# Shaping a nanobody against a DUF2247 protein

The target is a DUF2247 domain-containing protein from Bacillota, or possibly one domain of it. The site spans short helical stretches and the loops beside them.

Target sequence: MDSLIFELKYDFVSKRVQLTWKDILYAINRKLLPSDSAIEHATVKVSQGEEYNQTLLDLASLYKGESVQPYLDELARLDSGQDDTILNEKWLYLVLDWVFENKDNYADPLGIVEQIYADFDYPEVIASFVRYMPSDEPPLGTLELNEARLYEKWKDYLDIQRKRFSDTNFS

Starting nanobody sequence: QVQLQESGGGLVQPGGSLRLSCAASGSTSSINLMGWYRQAPGKQRELVAAIISDGRTIYADSVKGRFTISRDNAKNTVYLQMNSLKPEDTAVYYCTALLRDAVQFYWGQGTQVTVSS

Backbone model:
């Protein structure tokens, strides 16, 4: 099944969540980040990290366009923070936050939400602001008001997830 | 900006020794790491050795026990002492530096090391 392709910017995602090597691998494989984001993340880790290893340095040293996959595969395999369920939830949030912050660049941002819903295997947590899903609330009388309520629920979801993933940075 | 200038390459017989030097100039006070990579024809560039501003060193397995990296902080110069050289050490050796807040490595032009009888 064809999926929606986004390329988020590394700076956008790194400011919002703690990135693991499994995150970087997941995002590159799903085409959510360009592959040179692995090089960028490695450079940050080298500049800040207390531990160095050959794989990390080799990745950080690559020119743009060189293959990152062997180094990234090794770093992700060794990564001790291995809760795979959180990967899907984290990247769902990041993609929805990207679209919301850039919604003026899309002809139909709510249509993009519908595509994300399908691409992330219909996550229940966002169903309440997917435009074609049933609502347990009465209609508001106009299309414009009903759509405004959807944008409000989208924002509420983002506020909750932003706090959730910011709190993770303290643990 | 940082500029890197390598010296010390050449032709040497197996079992011989060479000492490479790399002098850094420009905005050198923020250098976090200096080191050496090498690239042989048809092969990927690989780490040889690196030295971090706190004194830690990293060596490729293929050179451990034979190569020593050191730094003269007063001269902003890194050295690579290469002993017991083998034909498989033949490559262009590139000096590199990473600044504390840089988004990429800085590279020298490279110096050829050839180990041949």
């Amino acid at each position: 099944m064809d999926s929606l392709i986004f390329e988020l910017k590394y700076d956008f995602v790194s400011k919002r969540v703690q990135l693991t090597w499994k995150d970087i691998l997941y995002a590159i494989n799903r085409k959510l980040l360009p592959s040179d984001s692995a090089i960028e993340h490695a450079t940050v880790k080298v500049s800040q990290g207390e531990e160095y290893n050959q794989t990390l340095l080799d990745l950080a040293s690559l020119y743009k366009g060189e293959s990152v996959q062997p180094y990234l595969d090794e770093l992700a395999r060794l990564d001790s923070g291995q809760d795979d369920t959180i990967l899907n939830e984290k990247w769902l949030y990041l993609v929805l936050d990207w679209v919301f912050e850039n919604k003026d660049n899309y002809a139909d941002p709510l249509g993009i939400v519908e595509q994300i819903y399908a691409d992330f295997d219909y996550p229940e947590v966002i169903a309440s602001f997917v435009r074609y899903m049933p609502s347990d609330e009465p209609p508001l009388g106009t299309l414009e008001l009903n759509e405004a309520r959807l944008y409000e629920k989208w924002k509420d979801y983002l506020d909750i997830q932003r706090k959730r993933f910011s709190d993770t940075n303290f643990s | 900006q940082v500029q890197l200038q390598e010296s010390g390459g050449g032709l040497v017989q197996p079992g011989g020794s060479l000492r490479l030097s790399c002098a850094a100039s420009g905005s050198t006070s923020s250098i976090n790491l200096m080191g050496w990579y090498r690239q042989a024809p048809g092969k990927q560039r690989e780490l040889v050795a690196a030295i971090i501003s706190d004194g830690r060193t990293i060596y490729a397995d293929s050179v451990k026990g034979r190569f020593t990296i050191s730094r003269d902080n007063a001269k902003n110069t890194v050295y690579l002492q290469m002993n017991s050289l083998k034909p498989e050490d033949t490559a262009v050796y590139y000096c590199t530096a990473l600044l504390r807040d840089a988004v990429q490595f800085y590279w020298g032009q490279g110096t050829q090391v050839t180990v041949s009888s």

Every structure and every change in binding described here is a prediction rather than a measurement. Residues are numbered sequentially along each chain, not by an antibody scheme. Each variant is built from and compared with the reference, the best design so far.

## CDR1 and the target's Y52 loop

Binder L33 rests against target Y52 and L57. Does the swap L33K send binding up, send it down or leave it flat?

Far down, by prediction. The variant has no reliable pose, so its contacts are unknown. A likely reason is that lysine brings a charge to a spot where leucine covers an aromatic ring and another leucine.

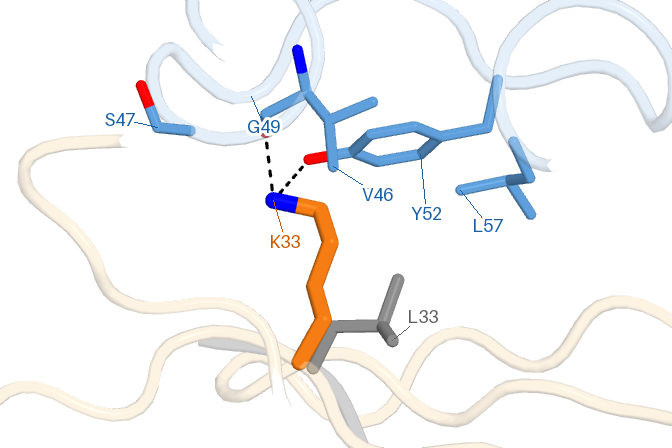
L33K near target Y52 and L57, with the old side chain in gray, the new one in orange and target residues in blue. The close-ups each come from a single predicted structure, whose polar contacts are dashed; only those that persist from model to model count as bonds in the text.

Next door, binder N32 hydrogen-bonds to target Y52. Where does N32Y stand relative to the reference?

Behind it in predicted binding, with no dependable pose. The larger ring may fit poorly where the small amide makes its bond. The starting design remains the reference.

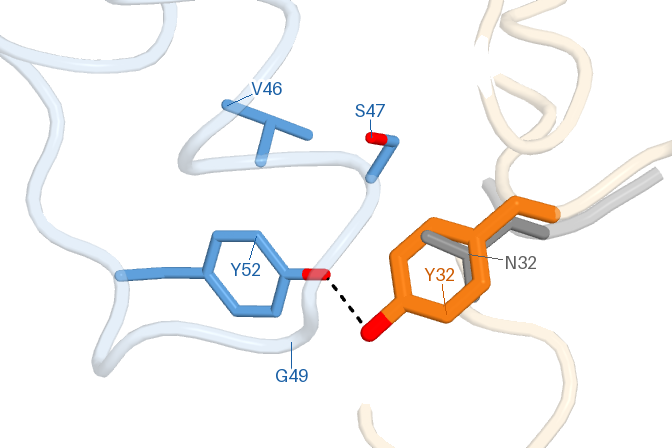
N32Y beside target V46, S47, G49 and Y52.

## The CDR loops, from target T43 to S61

Binder V103, in CDR3, only grazes target T43. Is the V103W variant a stronger binder than the reference?

Yes, it is predicted to be much stronger. Tryptophan lies against target V46 and S47, probably covering helix surface that valine is too short to reach. Binder I58 loses contact with target L57, and binder L98 with target V46, but V103W still becomes the reference.

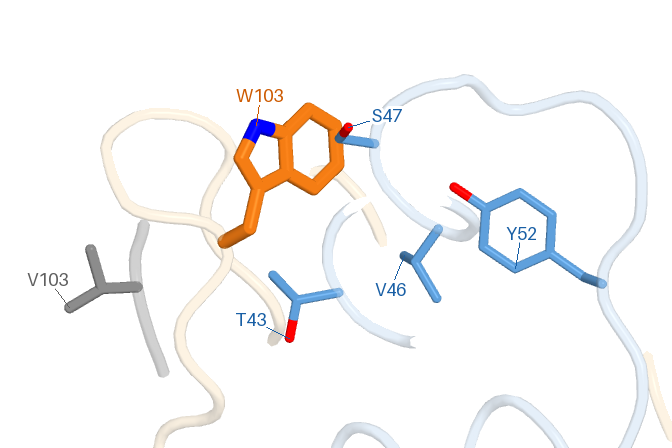
V103W near target T43, V46 and S47, with the old binder laid onto the new pose.

Binder N32, I52 and R56 all meet target Y52, and R56 also hydrogen-bonds to the backbone of target G49. Binder F105 covers target A60 and S61. Do N32R, I52V, R56I and F105W together make the nanobody stickier?

No, it is expected to be far less sticky, and no trustworthy pose emerges. Isoleucine cannot make arginine's side-chain hydrogen bond, and tryptophan may crowd target A60, but no single swap can be blamed.

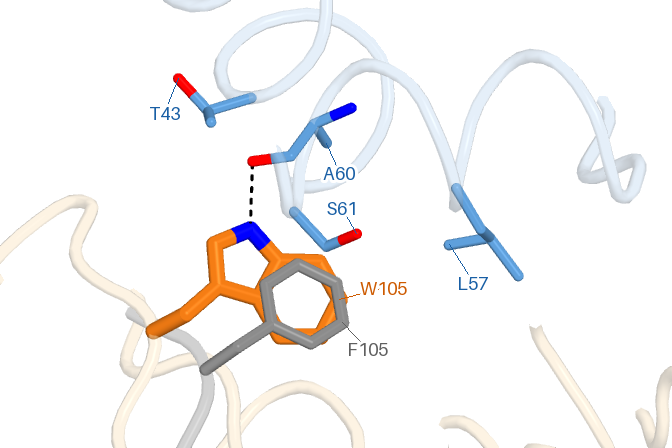
F105W beside target L57, A60 and S61.

Binder N32 bonds to target Y52, while binder L33 spans target Y52 and L57. Would N32F with L33G tighten or loosen the grip?

Loosen it, the prediction says. Neither new residue keeps a lasting contact, and binder R56 loses its bond to the backbone of target G49. A ring at position 32 apparently cannot replace what the pair of swaps removes.

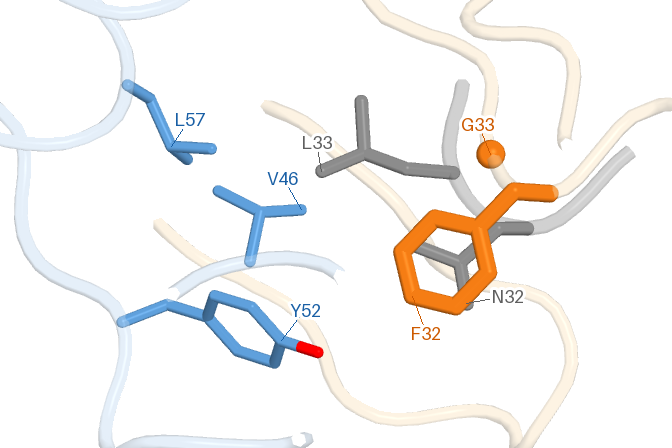
N32F and L33G near target V46, Y52 and L57.

L33G alone removes the binder side chain that meets target Y52 and L57, leaving binder N32 in place. Is binding up, down or flat?

Sharply down, as computed, with no convincing pose. This isolates the leucine's value: glycine probably leaves a hole at the interface and may also make CDR1 floppier. The reference still carries only V103W.

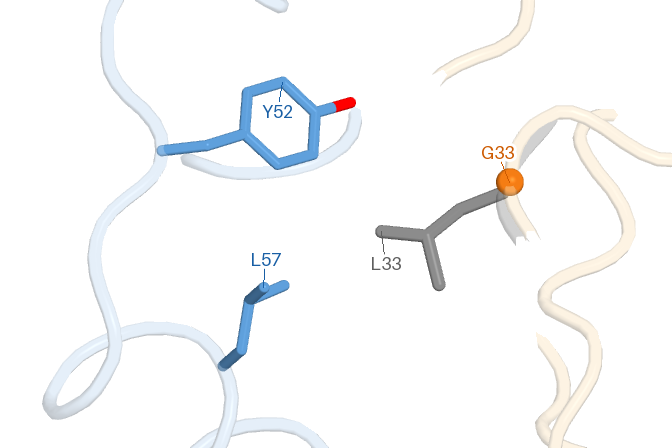
L33G by target Y52 and L57, with the variant laid onto the earlier design's pose.

## Around target V46, S47 and L57

Binder I58, in CDR2, sits against target Y52 and N53, while binder L98, in CDR3, just brushes target V46. Where does a variant with I58V and L98F stand against the reference?

Ahead in predicted binding, and both swaps carry forward. Binder F98 spreads across target T43, V46 and S47, and binder V58 adds target L57 to its contacts. Elsewhere, binder N32 gains a hydrogen bond to the backbone of target V46, and binder R45 gains one to target Y63. Some contacts go, including binder L33 with target L57 and binder W103 with target V46. Fuller coverage of the helix by phenylalanine is a plausible reason, though the swaps are not separated here.

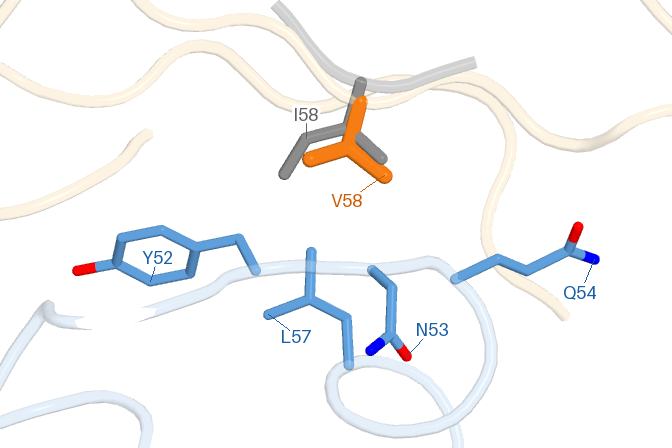
I58V among target Y52, N53, Q54 and L57.

Binder N32 now hydrogen-bonds to target Y52 and the V46 backbone, and binder V58 touches target Y52, N53 and L57. Is a variant with N32I and V58I a stronger binder?

No, it is modelled as about equivalent, so the reference stays. Binder I32 trades the hydrogen bonds for contact with target S47, binder I58 keeps valine's partners, and binder L33 regains target L57. Unless the effects cancel, asparagine's bonds seem dispensable and either branched residue suits position 58.

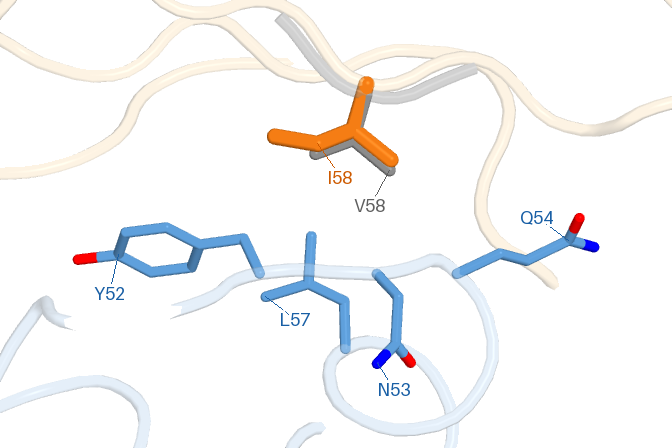
V58I among target Y52, N53, Q54 and L57.

Binder F98 covers target T43, V46 and S47. Binder R100 leans on target S47 and hydrogen-bonds to its backbone. Do F98S and R100H make the nanobody stickier?

No, far less sticky in the prediction. Histidine keeps the hydrogen bond but not the snug fit, and serine scarcely reaches target V46. Binder L33 recovers target L57, which is not enough. Lost coverage of the helix is the likely cost, and either swap could contribute.

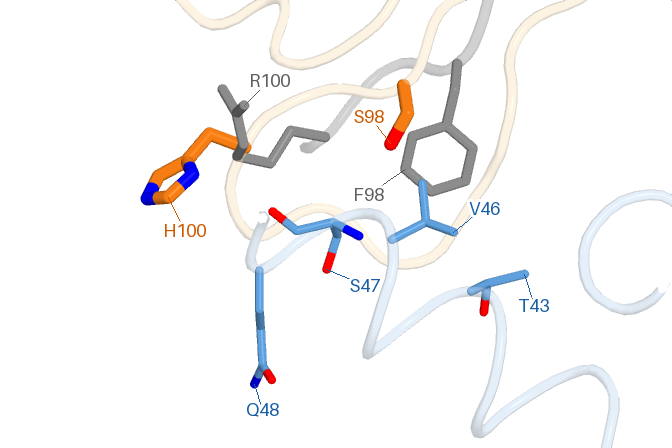
F98S and R100H along target T43, V46, S47 and Q48.

Binder N32 bonds to target V46 and Y52, binder M34 has no stable target contact, and binder I52 adjoins target Y52. Binder W103 now touches target V44 and hydrogen-bonds to target S47. Would N32I, M34R, I52V and W103Y together tighten or loosen the grip?

Tighten it, by prediction, and all four enter the reference. Binder Y103 lies along target T43, V44 and S47, binder V52 keeps target Y52, and binder L33 regains target L57. Binder I32 only skims the target, and R34 makes no lasting contact with it. Tyrosine may fit the helix better than tryptophan, but the credit belongs to the group, and the contacts reveal no role for M34R.

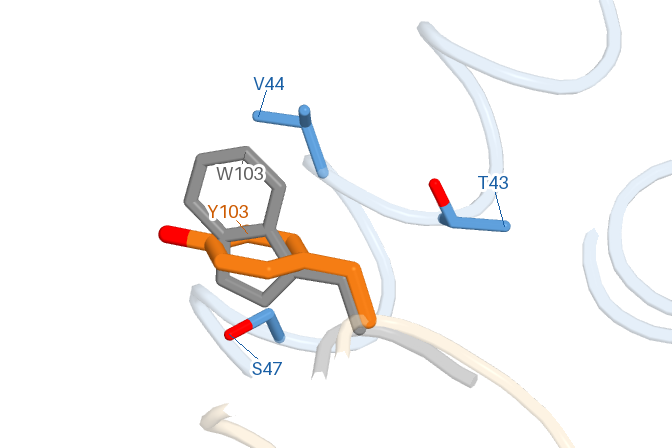
W103Y against target T43, V44 and S47.

## CDR3 across the target helices

Binder I32 lightly touches target V46, S47 and Y52, and binder A50 just reaches target L57. Binder F98 covers target T43, V46 and S47, and binder F105 covers target A60 and S61. With I32V, A50F, F98Y and F105Y, does binding go up, go down or stay flat?

Predicted binding goes far down, with no reliable pose to inspect. A ring in place of alanine could clash, and the added hydroxyls could be buried without partners, but these remain guesses.

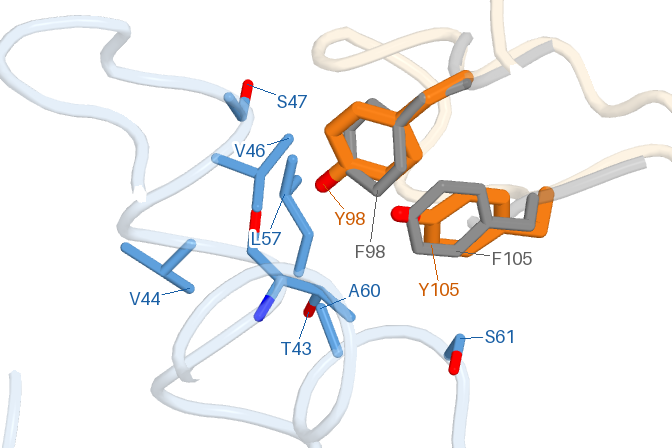
F98Y and F105Y near target T43, V46, A60 and S61, with the variant laid onto the earlier design's pose.

Binder F98 and Y103 share target T43 and S47, with the first also reaching target V46 and the second target V44. Where do F98L and Y103R place the variant relative to the reference?

Behind it in computed binding. Arginine forms salt bridges with target D11 and E40 and still touches target V44, while leucine holds only target V46. Binder R100 loses its hydrogen bonds to target S47, and binder R56 loses its bond to target E50. The new charge pairs apparently do not repay the lost ring contacts and hydrogen bonds.

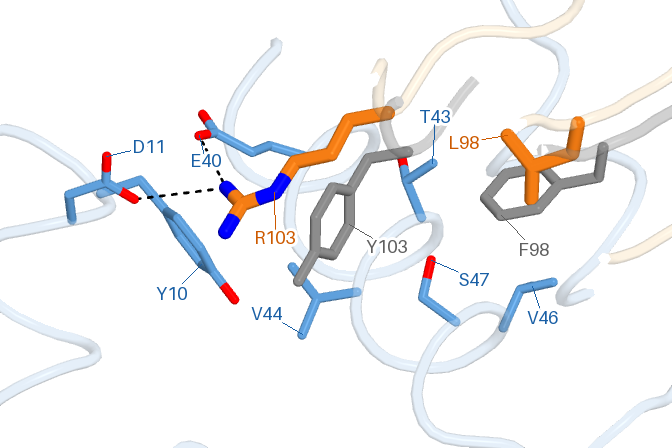
Y103R and F98L with target D11, E40, V44 and V46.

Binder R100 is hydrogen-bonded to target S47, and binder F105 sits over target A60 and S61. Is a variant with R100F and F105D a stronger binder?

No, it is expected to be much weaker, and its pose is uncertain. Phenylalanine's side chain cannot supply arginine's hydrogen bond, and aspartate puts a charge where a nonpolar ring fits. Either could explain the drop.

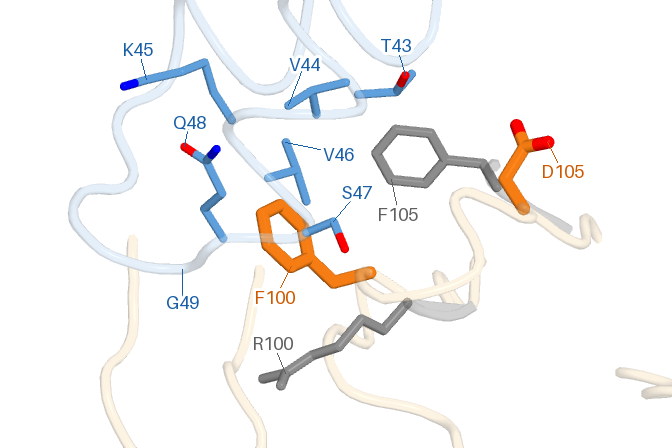
R100F and F105D with target T43 through G49, the variant laid onto the earlier design's pose.

## The patch at target Y52 and L57

Binder L33, now flanked by I32 and R34, contacts target Y52 and L57. Does L33G make this version stickier?

No, it is predicted to be less sticky. Glycine holds no steady contact with the target. The penalty is milder than for the earlier lone L33G, yet the other changes apparently do not make leucine redundant.

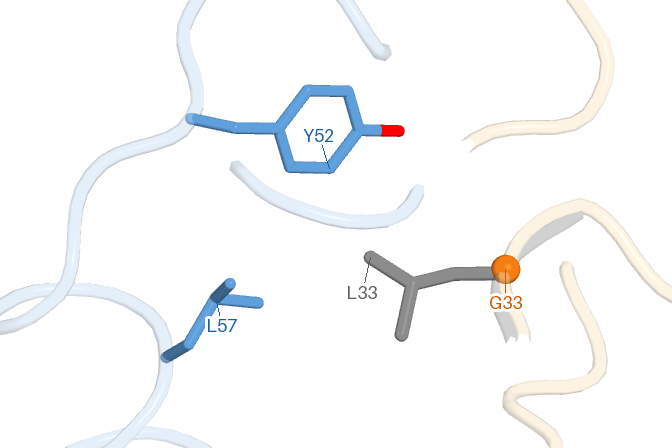
L33G beside target Y52 and L57.

Binder L33 bridges target Y52 and L57, while binder R56 lies against target Y52 and hydrogen-bonds to the backbone of target G49 and E50. Would L33N with R56K tighten or loosen the grip?

Loosen it greatly, as modelled. Asparagine touches and hydrogen-bonds to target Y52 but gives up target L57. Lysine keeps no stable contact, despite sharing arginine's charge. A new bond from binder Q44 to target Y71 does not rescue the variant. The likely costs are lost nonpolar contact and the loss of arginine's forked tip, which can engage neighbouring backbone carbonyls.

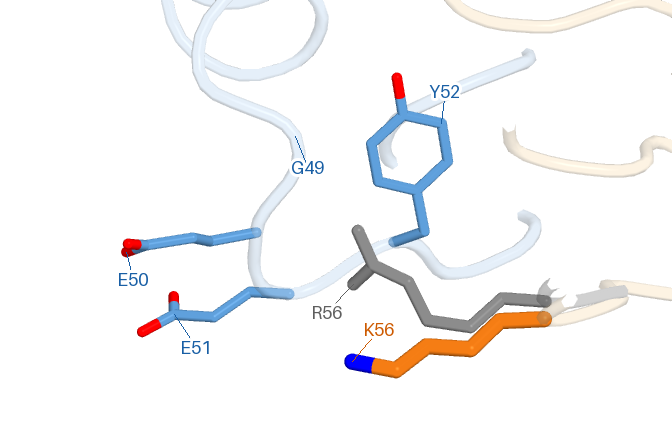
R56K beside target G49, E50, E51 and Y52.

## The whole interface

The best design is the variant that introduces N32I, M34R, I52V and W103Y. Relative to the start, it carries N32I, M34R, I52V, I58V, L98F and V103Y. It is predicted to bind far better than the starting nanobody, with a confidently modelled interface.

Final sequence: QVQLQESGGGLVQPGGSLRLSCAASGSTSSIILRGWYRQAPGKQRELVAAIVSDGRTVYADSVKGRFTISRDNAKNTVYLQMNSLKPEDTAVYYCTAFLRDAYQFYWGQGTQVTVSS

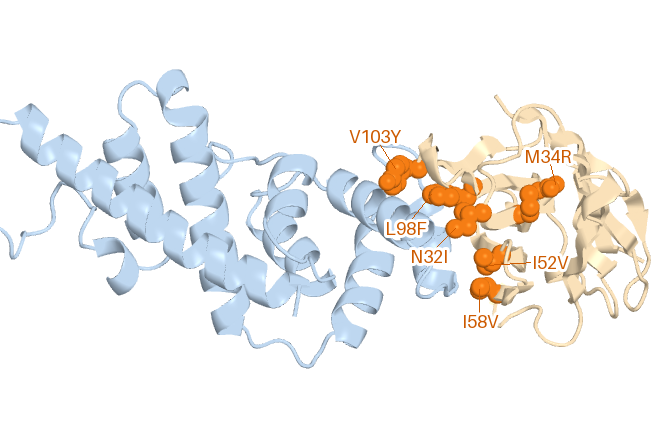
The final complex, with the target in pale blue, the binder in pale orange and side chains that differ from the start as orange spheres.

On the target helix from T43 to S47, the predictions favor broad aromatic coverage from CDR3: phenylalanine at binder position 98 and tyrosine or tryptophan at 103, with binder R100 hydrogen-bonding to target S47. V103W is the only gain isolated as a single swap.

Around target Y52 and L57, they favor leucine at binder position 33, valine or isoleucine at 52 and 58, and arginine at 56 to hold the target's loop backbone. Binder position 32 appears to accept asparagine or isoleucine. Over target A60 and S61, they favor keeping binder F105, although it is only ever replaced alongside other swaps. Binder framework residues Y37, R45, L47, D61 and W107 also contact the target between Q54 and Y63, but their preferences are untested.

The predictions argue against glycine or a charged residue such as lysine at binder position 33, and against an aromatic ring at 32. Variants that trade CDR3 rings for small or charged side chains also fall behind. On this surface, a new salt bridge or hydrogen bond is not expected to make up for losing a well-fitted nonpolar contact.